Changing a nanobody against a DUF2922 domain, round by round

An asparagine sits in a loop beside a largely nonpolar stretch of strand and helix on the target, a DUF2922 domain-containing protein from Lachnospiraceae. The binder was a nanobody of 114 residues, numbered sequentially along the chain, as was the target. All structures and outcomes here were computed rather than measured, so real binding may differ.

Target sequence: MEITKRSLVLVFGTPAGKEETITISNPGESLEGTQIKAVMDTVLATGAVGEKSAVDSIVGAKYVIQQVDEVNLEQA

Starting nanobody: QVQLVESGGGLVQAGGSLRLSCAASGSGFVIFEMGWYRQAPGKQRELVAAIDILGGIEYADSVKGRFTLSRDNAKNTVYLQMNSLKPEDTAVYYCNVDAGRSYWGQGTQVTVSS

Backbone model:
Amino acid sequence: MEITKRSLVLVFGTPAGKEETITISNPGESLEGTQIKAVMDTVLATGAVGEKSAVDSIVGAKYVIQQVDEVNLEQA
Amino acid sequence: QVQLVESGGGLVQAGGSLRLSCAASGSGFVIFEMGWYRQAPGKQRELVAAIDILGGIEYADSVKGRFTLSRDNAKNTVYLQMNSLKPEDTAVYYCNVDAGRSYWGQGTQVTVSS
């Protein structure tokens, strides 16, 4: 079993009740929830995510992981 | 809106060094990742090095031990120190910034001669 991709997804809410996400493609392996929360709090303090989205709440954070488990077709 | 200013490219002999810089400017943005990609003629653009807002740094295997990425948070600037350059490092190097959207520099040529 082999992990081929691991991303950290930060999920925010907007005043319109929609969700906006920010993806960190290669997060460190030893991050604590408090470190991630501090970054999300900084984003809320600015009120912006890029040029087009305003966010006003934190929904959550999650890791998205892809694994590949190779099946050996040539072994008896 | 994010604007990127790249500098530091040029011609260098094999075994030499170059330092690239990329400064992000603008207002109303948070930078989640900054780094460098490169594209050689006839090849796809590939990651060279990137640093995220949580301090994680990633390098391409081909540059580990030779290239060092650093960031000056006060200036929203990343630096790529390229040592022990090889002809295979010849490419256009692009600054990339993820600030909710992906932003790209215009590219700077790095040419490594034997």
């Amino acid at each position: 079993m082999e992990i081929t991709k691991r991303s950290l997804v930060l999920v925010f809410g907007t005043p319109a009740g929609k969700e906006e996400t920010i993806t960190i493609s290669n997060p460190g392996e030893s991050l604590e929830g408090t470190q991630i929360k501090a970054v999300m709090d900084t984003v809320l303090a600015t009120g912006a995510v890029g040029e087009k989205s305003a966010v006003d709440s934190i929904v959550g954070a999650k890791y998205v992981i892809q694994q590949v488990d190779e099946v050996n077709l040539e072994q008896a | 809106q994010v604007q990127l200013v790249e500098s530091g490219g040029g011609l260098v002999q094999a075994g030499g060094s170059l330092r690239l810089s990329c400064a992000a400017s603008g207002s109303g943005f948070v930078i989640f990742e900054m780094g460098w990609y490169r594209q050689a003629p006839g090849k796809q653009r590939e990651l060279v090095a990137a640093i995220d807002i949580l301090g994680g740094i990633e390098y391409a295997d081909s540059v580990k031990g030779r290239f060092t990425l650093s960031r000056d948070n006060a200036k929203n600037t990343v630096y790529l120190q390229m040592n022990s350059l090889k002809p295979e490092d010849t490419a256009v190097y692009y600054c990339n910034v993820d600030a909710g959207r992906s932003y790209w520099g215009q590219g700077t040529q790095v040419t490594v001669s034997s």

At the start, the binder's CDR1 residues Val30 and Phe32 met target Val43, with Val30 also reaching Thr46 and Phe32 reaching Ile22. In CDR2, Asp52, Ile53 and Leu54 lay against nonpolar side chains, and Glu58 hydrogen-bonded to the target's asparagine, Asn26. CDR3 made polar contacts with target Gly50 and Glu51. Each round changed the running best, initially this design.

Round 1. Following E58D in CDR2, the binder was predicted to hold the target about as tightly as the running best. The shorter aspartate still touched and hydrogen-bonded to target Asn26, suggesting that either carboxylate could reach the amide. The change was not kept.

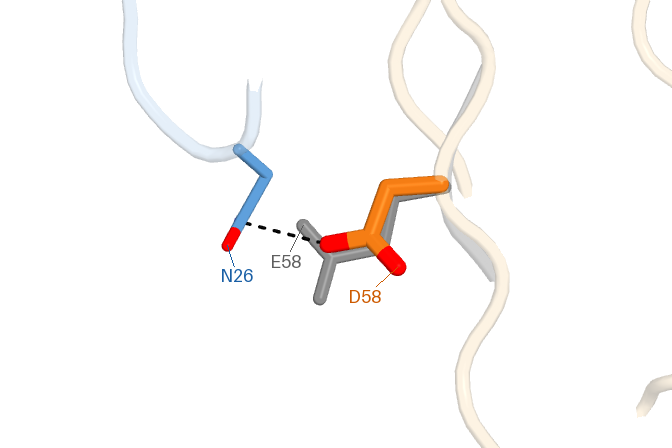
E58D beside target Asn26, with the old side chain gray, the new one orange and target residues blue. These views use one predicted model apiece and draw its polar contacts as dashes; the text goes by what most predictions agree on, which may be fewer bonds.

Round 2. For predicted binding, L54G in CDR2 was harmful. Leucine had nestled among target Ile24, Leu31, Ile36 and Val39, whereas the glycine variant could not be placed reliably. Removing the side chain probably left this greasy patch uncovered. Leu54 stayed.

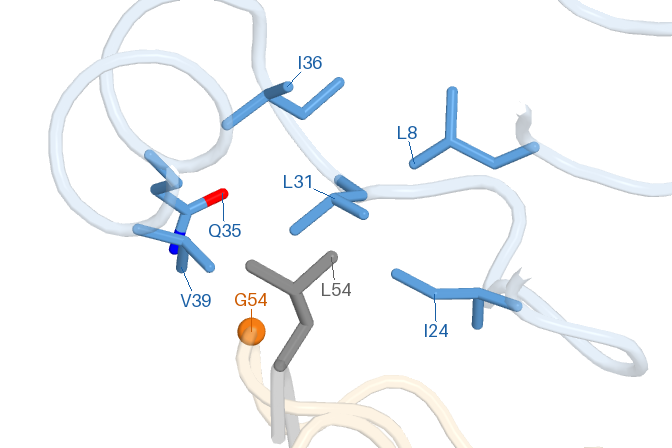
L54G with target Leu8, Ile24, Leu31, Ile36 and Val39.

Round 3. Carrying L54F, the binder was expected to bind better than the running best. The ring retained leucine's contacts with target Leu31, Ile36 and Val39 and reached Leu8, while the contact with Ile24 passed to binder Phe32. A larger nonpolar side chain apparently filled the patch more completely. This variant became the running best.

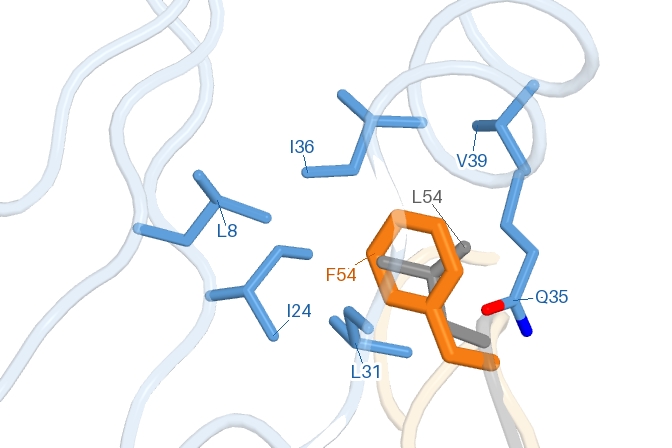
L54F with target Leu8, Ile24, Leu31, Ile36 and Val39.

Round 4. With G28P/D52K, the computed verdict on binding was much worse. Binder Gly28 in CDR1 had grazed target Ala48, and Asp52 had rested against Ile24, but the variant had no dependable placement. Proline may have strained its loop, or the long, positive lysine may have fitted poorly. Both changes were dropped.

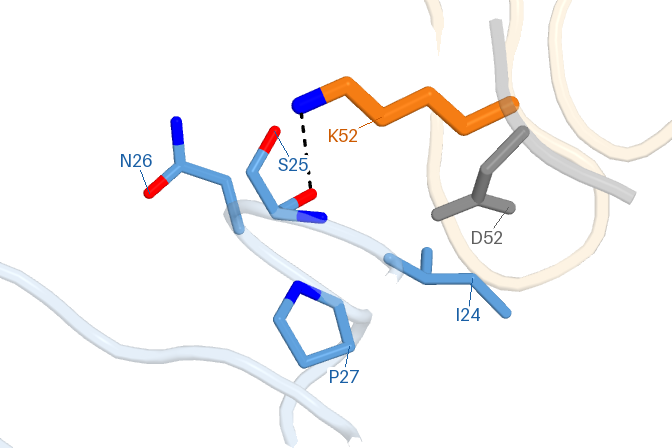
D52K near target Ile24, Ser25, Asn26 and Pro27.

Round 5. For the D98P variant, modelled affinity declined. Asp98 in CDR3 had only brushed target Thr23, and proline made no lasting contact. Elsewhere, binder Arg101 lost its salt bridge to target Glu51, binder Phe29 gained contacts with Gly50 and Glu51, and Val30 shifted from target Thr46 to Thr42. Proline's constrained backbone may have disturbed the surrounding loops, and Asp98 stayed.

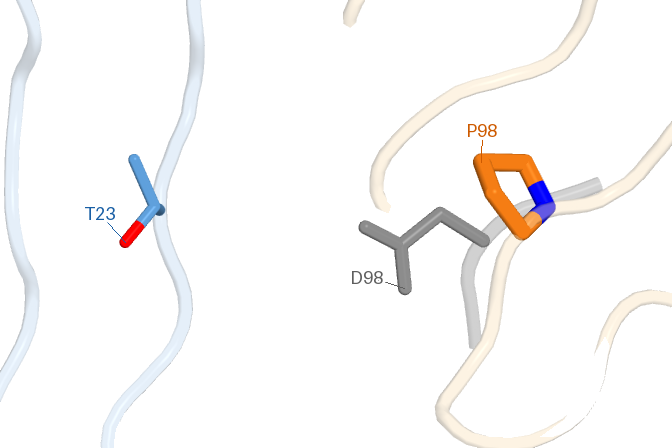
D98P near target Thr23.

Round 6. Predicted affinity after F32H/G100P was sharply reduced. Binder Phe32 had covered target Ile22, Ile24 and Val43, while Gly100 in CDR3 had skimmed Ile22 and Gly50. The variant found no convincing position on the target. A more polar ring on a nonpolar surface or a stiffened CDR3 could have been responsible, and neither change was kept.

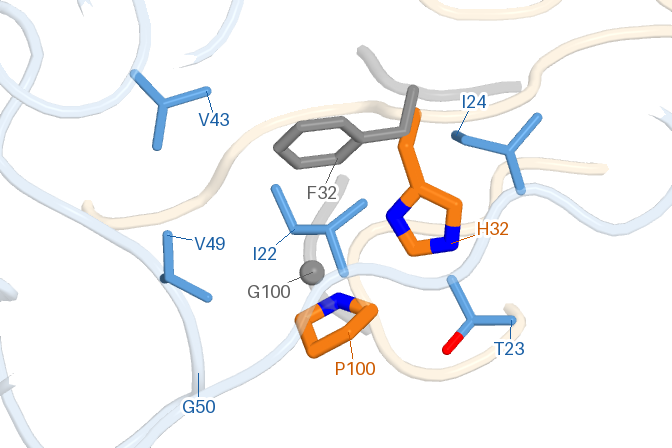
F32H/G100P with target Ile22, Ile24, Val43 and Gly50.

Round 7. Following F54L/R101S, the binder was expected to hold the target less tightly. Leucine touched target Ile24 and Gln35 but gave up Leu8, and binder Phe32 lost Ile24. Serine, only faintly contacting target Gly50 and Glu51, could not replace arginine's salt bridge. Undoing the gain of round 3 plausibly explained at least part of the decline. The pair was discarded.

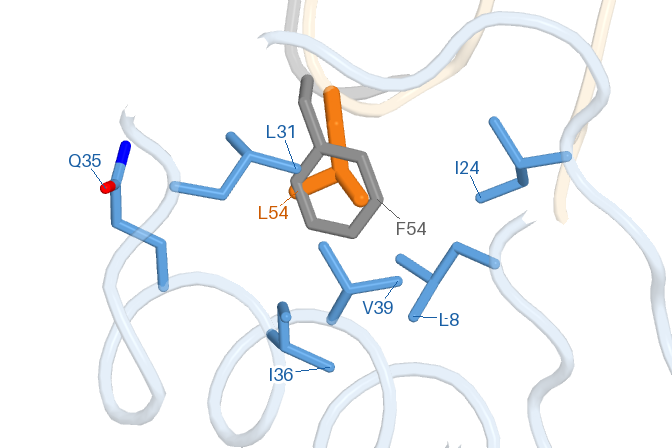
F54L with target Leu8, Ile24, Leu31, Gln35, Ile36 and Val39.

Round 8. For modelled binding, R101M in CDR3 was inconsequential. Methionine still lay against target Glu51 but had no charge to pair with it. The salt bridge therefore seemed to contribute little, as is common where water competes for charged groups. The running best kept Arg101.

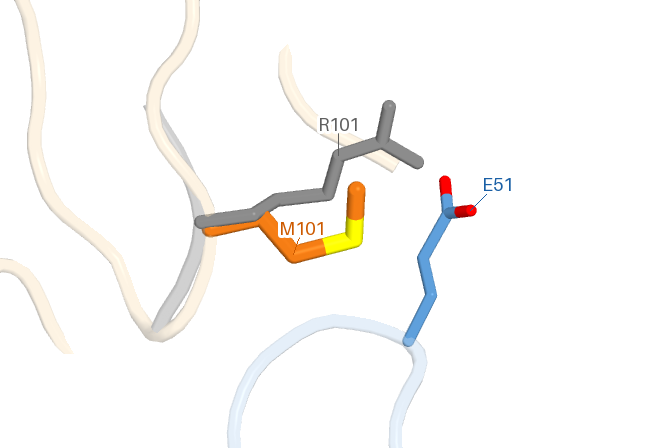
R101M beside target Glu51.

Round 9. Carrying F32L/F54E, the binder was predicted to bind far worse than the running best. Both phenylalanines had covered nonpolar target residues, and without them the complex could not be modelled with confidence. Burying a carboxylate near target Leu31 and Ile36 would be costly, though the smaller side chain at binder position 32 may also have mattered. Both rings stayed.

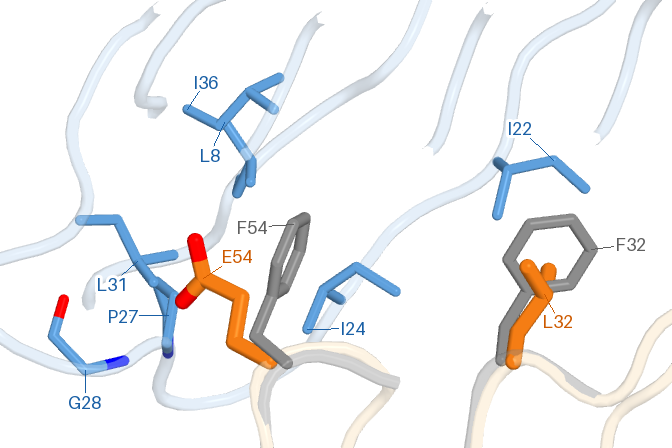
F32L/F54E laid onto the earlier design's pose, with target Leu8, Ile22, Ile24, Leu31 and Ile36.

Round 10. With I53Y in CDR2, the predicted verdict on binding was far worse. Isoleucine had leaned on target Val39 in the helix, and the tyrosine variant had no trustworthy placement. Although a ring suited neighbouring position 54, this spot may have lacked room for one, or disfavored its hydroxyl. Ile53 stayed.

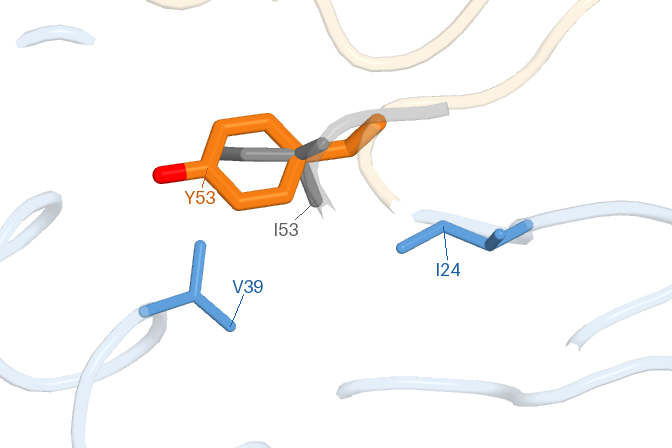
I53Y near target Ile24 and Val39.

Round 11. For the F32Q/D98N variant, computed affinity declined. Glutamine kept target Ile22 but lost Ile24 and Val43, and asparagine gave up the faint contact with Thr23. Binder Glu33 in CDR1 also lost a hydrogen bond to the backbone of target Ser25. Reduced nonpolar coverage was a likely cause, although the changes were not separated. Neither was kept.

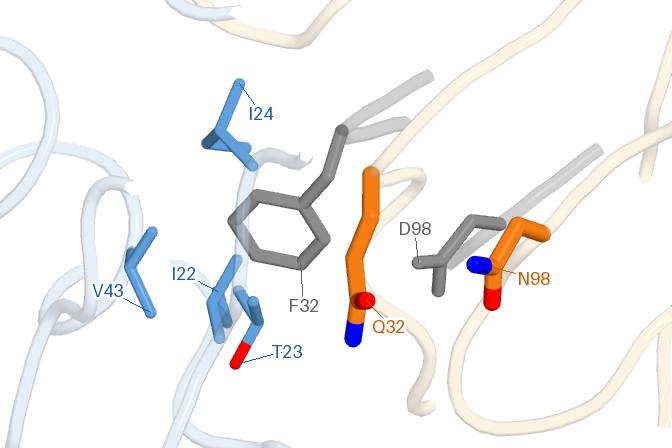
F32Q/D98N with target Ile22, Thr23, Ile24 and Val43.

Round 12. Expected affinity after D98K was essentially unchanged. Lysine made no persistent target contact, and both the Glu33 bond to target Ser25 and the Arg101 bridge to target Glu51 disappeared. Tolerance of a reversed charge suggested that proline's cost in round 5 came from its backbone shape rather than the missing acid or bridge. Asp98 remained.

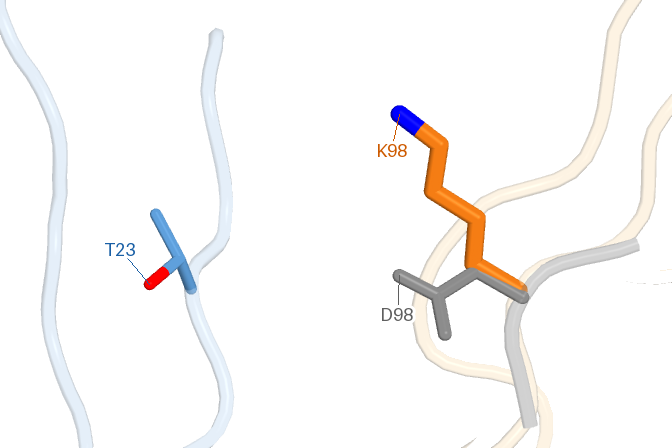
D98K near target Thr23.

Round 13. Following F32P, the binder was predicted to grip the target less tightly. Proline touched target Ile22 but no longer reached Ile24 or Val43. New contacts, from binder Phe29 to target Ala48 and binder Tyr103 to target Glu51, evidently did not compensate. This lone change supported a need for a broad nonpolar side chain, though proline may also have bent the loop. Phe32 stayed.

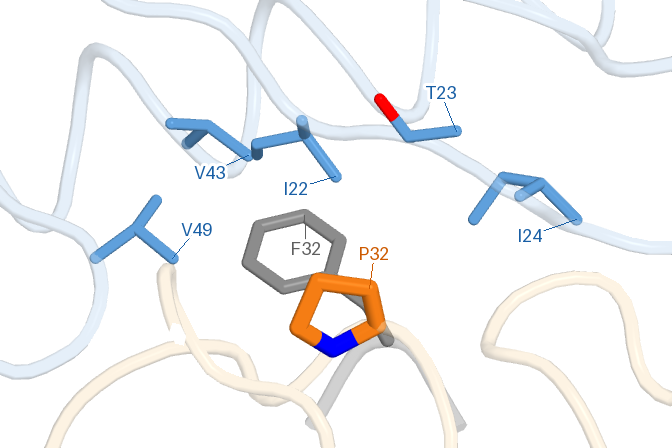
F32P with target Ile22, Ile24, Val43 and Val49.

Round 14. For computed binding, E33D/E58D made little difference. Binder Asp33 lost the hydrogen bond to target Ser25, and Asp58 now only grazed Asn26. The binder's Phe32 contact with Ile24 and its Arg101 salt bridge also went. These interactions appeared dispensable while both phenylalanines remained, and the running best stood.

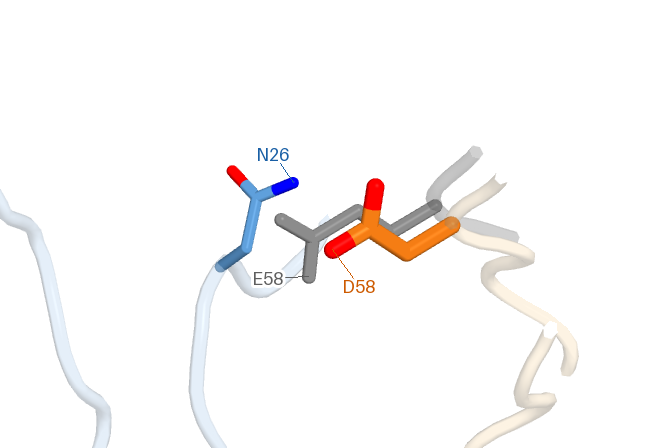
E58D beside target Asn26.

Round 15. Carrying E33D/F54L, the binder was expected to bind far worse than the running best. The variant could not be positioned reliably, having replaced both the bond donor's partner at target Ser25, binder Glu33, and the ring that reached target Leu8. Each new residue had appeared in an earlier design that still docked, so their costs may have compounded, but the contacts did not explain the size of the drop. The pair was dropped.

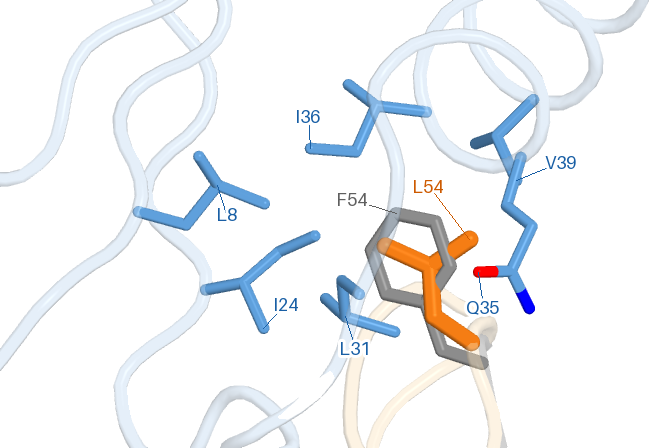
F54L with target Leu8, Ile24, Leu31, Ile36 and Val39.

Round 16. With E58D alone, now alongside Phe54, the modelled verdict on binding was steady. Aspartate again hydrogen-bonded to target Asn26, although binder Phe32 lost touch with target Ile24. As in round 1, the acid's length seemed unimportant, and Glu58 stayed.

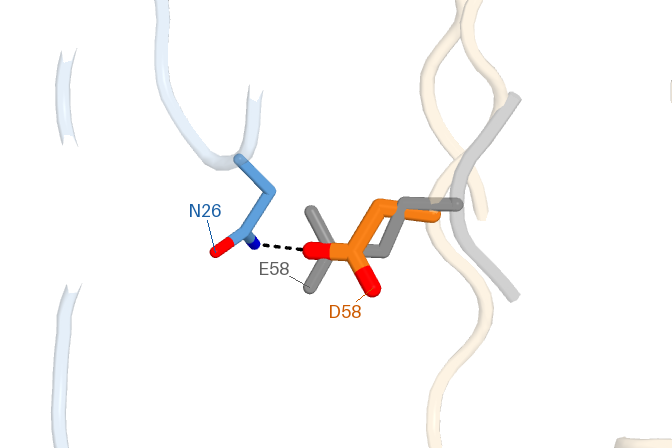
E58D next to target Asn26.

Round 17. For the D52S/I57T variant in CDR2, predicted affinity improved. Where aspartate had rested against target Ile24, serine touched Asn26 and hydrogen-bonded to its backbone. Threonine lightly met Asn26, whereas isoleucine had made no steady contact. Binder Glu33 gained a bond to the Asn26 backbone, while Val30 lost target Thr46. Small hydroxyl groups may have suited this polar loop better, though neither change was tested alone. Both entered the running best.

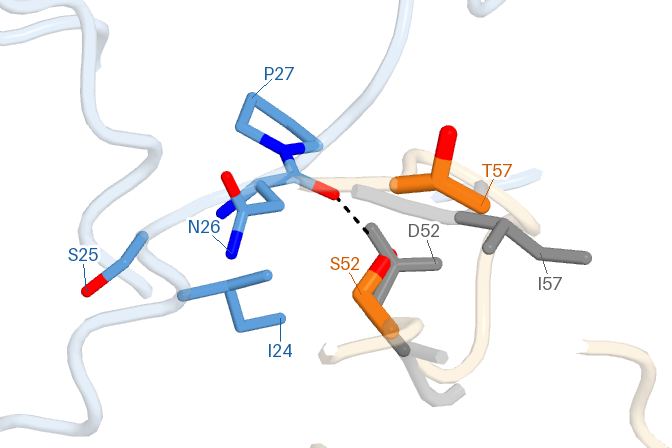
D52S/I57T with target Ile24, Ser25, Asn26 and Pro27.

Round 18. Computed affinity after G28H/I31P in CDR1 was improved. Histidine added a glancing contact with target Gly47 to those with Thr46 and Ala48, and proline, like isoleucine, made no steady contact. Binder Phe32, however, extended to target Val39 and Val49, while Arg101 lost Glu51. The pair may have shaped CDR1 so that the ring sat better, but credit could not be divided. Both were kept.

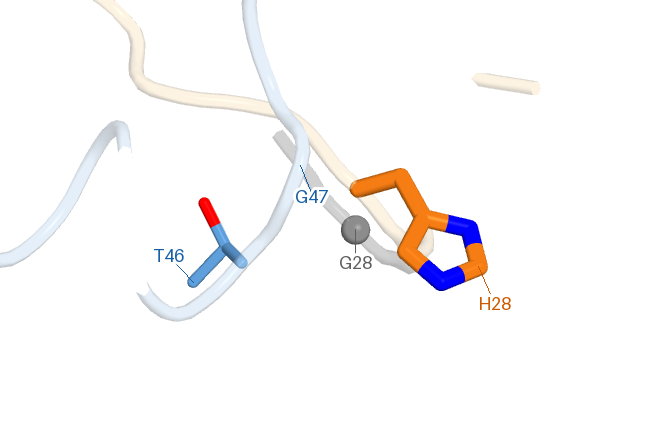
G28H near target Thr46 and Gly47.

The best design overall carried G28H/I31P/D52S/L54F/I57T. It had a confidently modelled interface and was predicted to bind far better than the starting nanobody.

Final nanobody: QVQLVESGGGLVQAGGSLRLSCAASGSHFVPFEMGWYRQAPGKQRELVAAISIFGGTEYADSVKGRFTLSRDNAKNTVYLQMNSLKPEDTAVYYCNVDAGRSYWGQGTQVTVSS

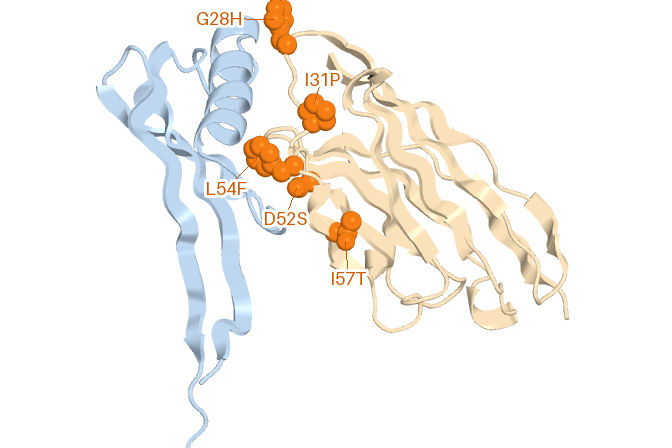
The final complex, with the target pale blue, the binder pale orange and side chains that differ from the start as orange spheres.

For this target, the predictions favored broad nonpolar side chains at two binder positions. Phe54 covered target Leu8, Ile24, Leu31, Ile36 and Val39, and Phe32 covered Ile22, Ile24, Val39, Val43 and Val49. Compact aliphatic residues flanked them, with Ile53 on target Val39 and Val30 on target Val43 and Ala48.

At the target's Ser25 and Asn26 loop, the predictions favored hydrogen-bonding partners: a small serine at binder position 52, introduced with Thr57, along with Glu33 and either acid at 58. His28 and Pro31 were favored as a pair, while charge at binder positions 98 and 101 mattered little.

The predictions argued against shrinking either phenylalanine, putting tyrosine at binder position 53, or placing proline at 32 or 98. Polar replacements for the rings, lysine at 52 and proline at 28 or 100 also appeared unfavorable, but only in paired changes, so their individual costs remained uncertain.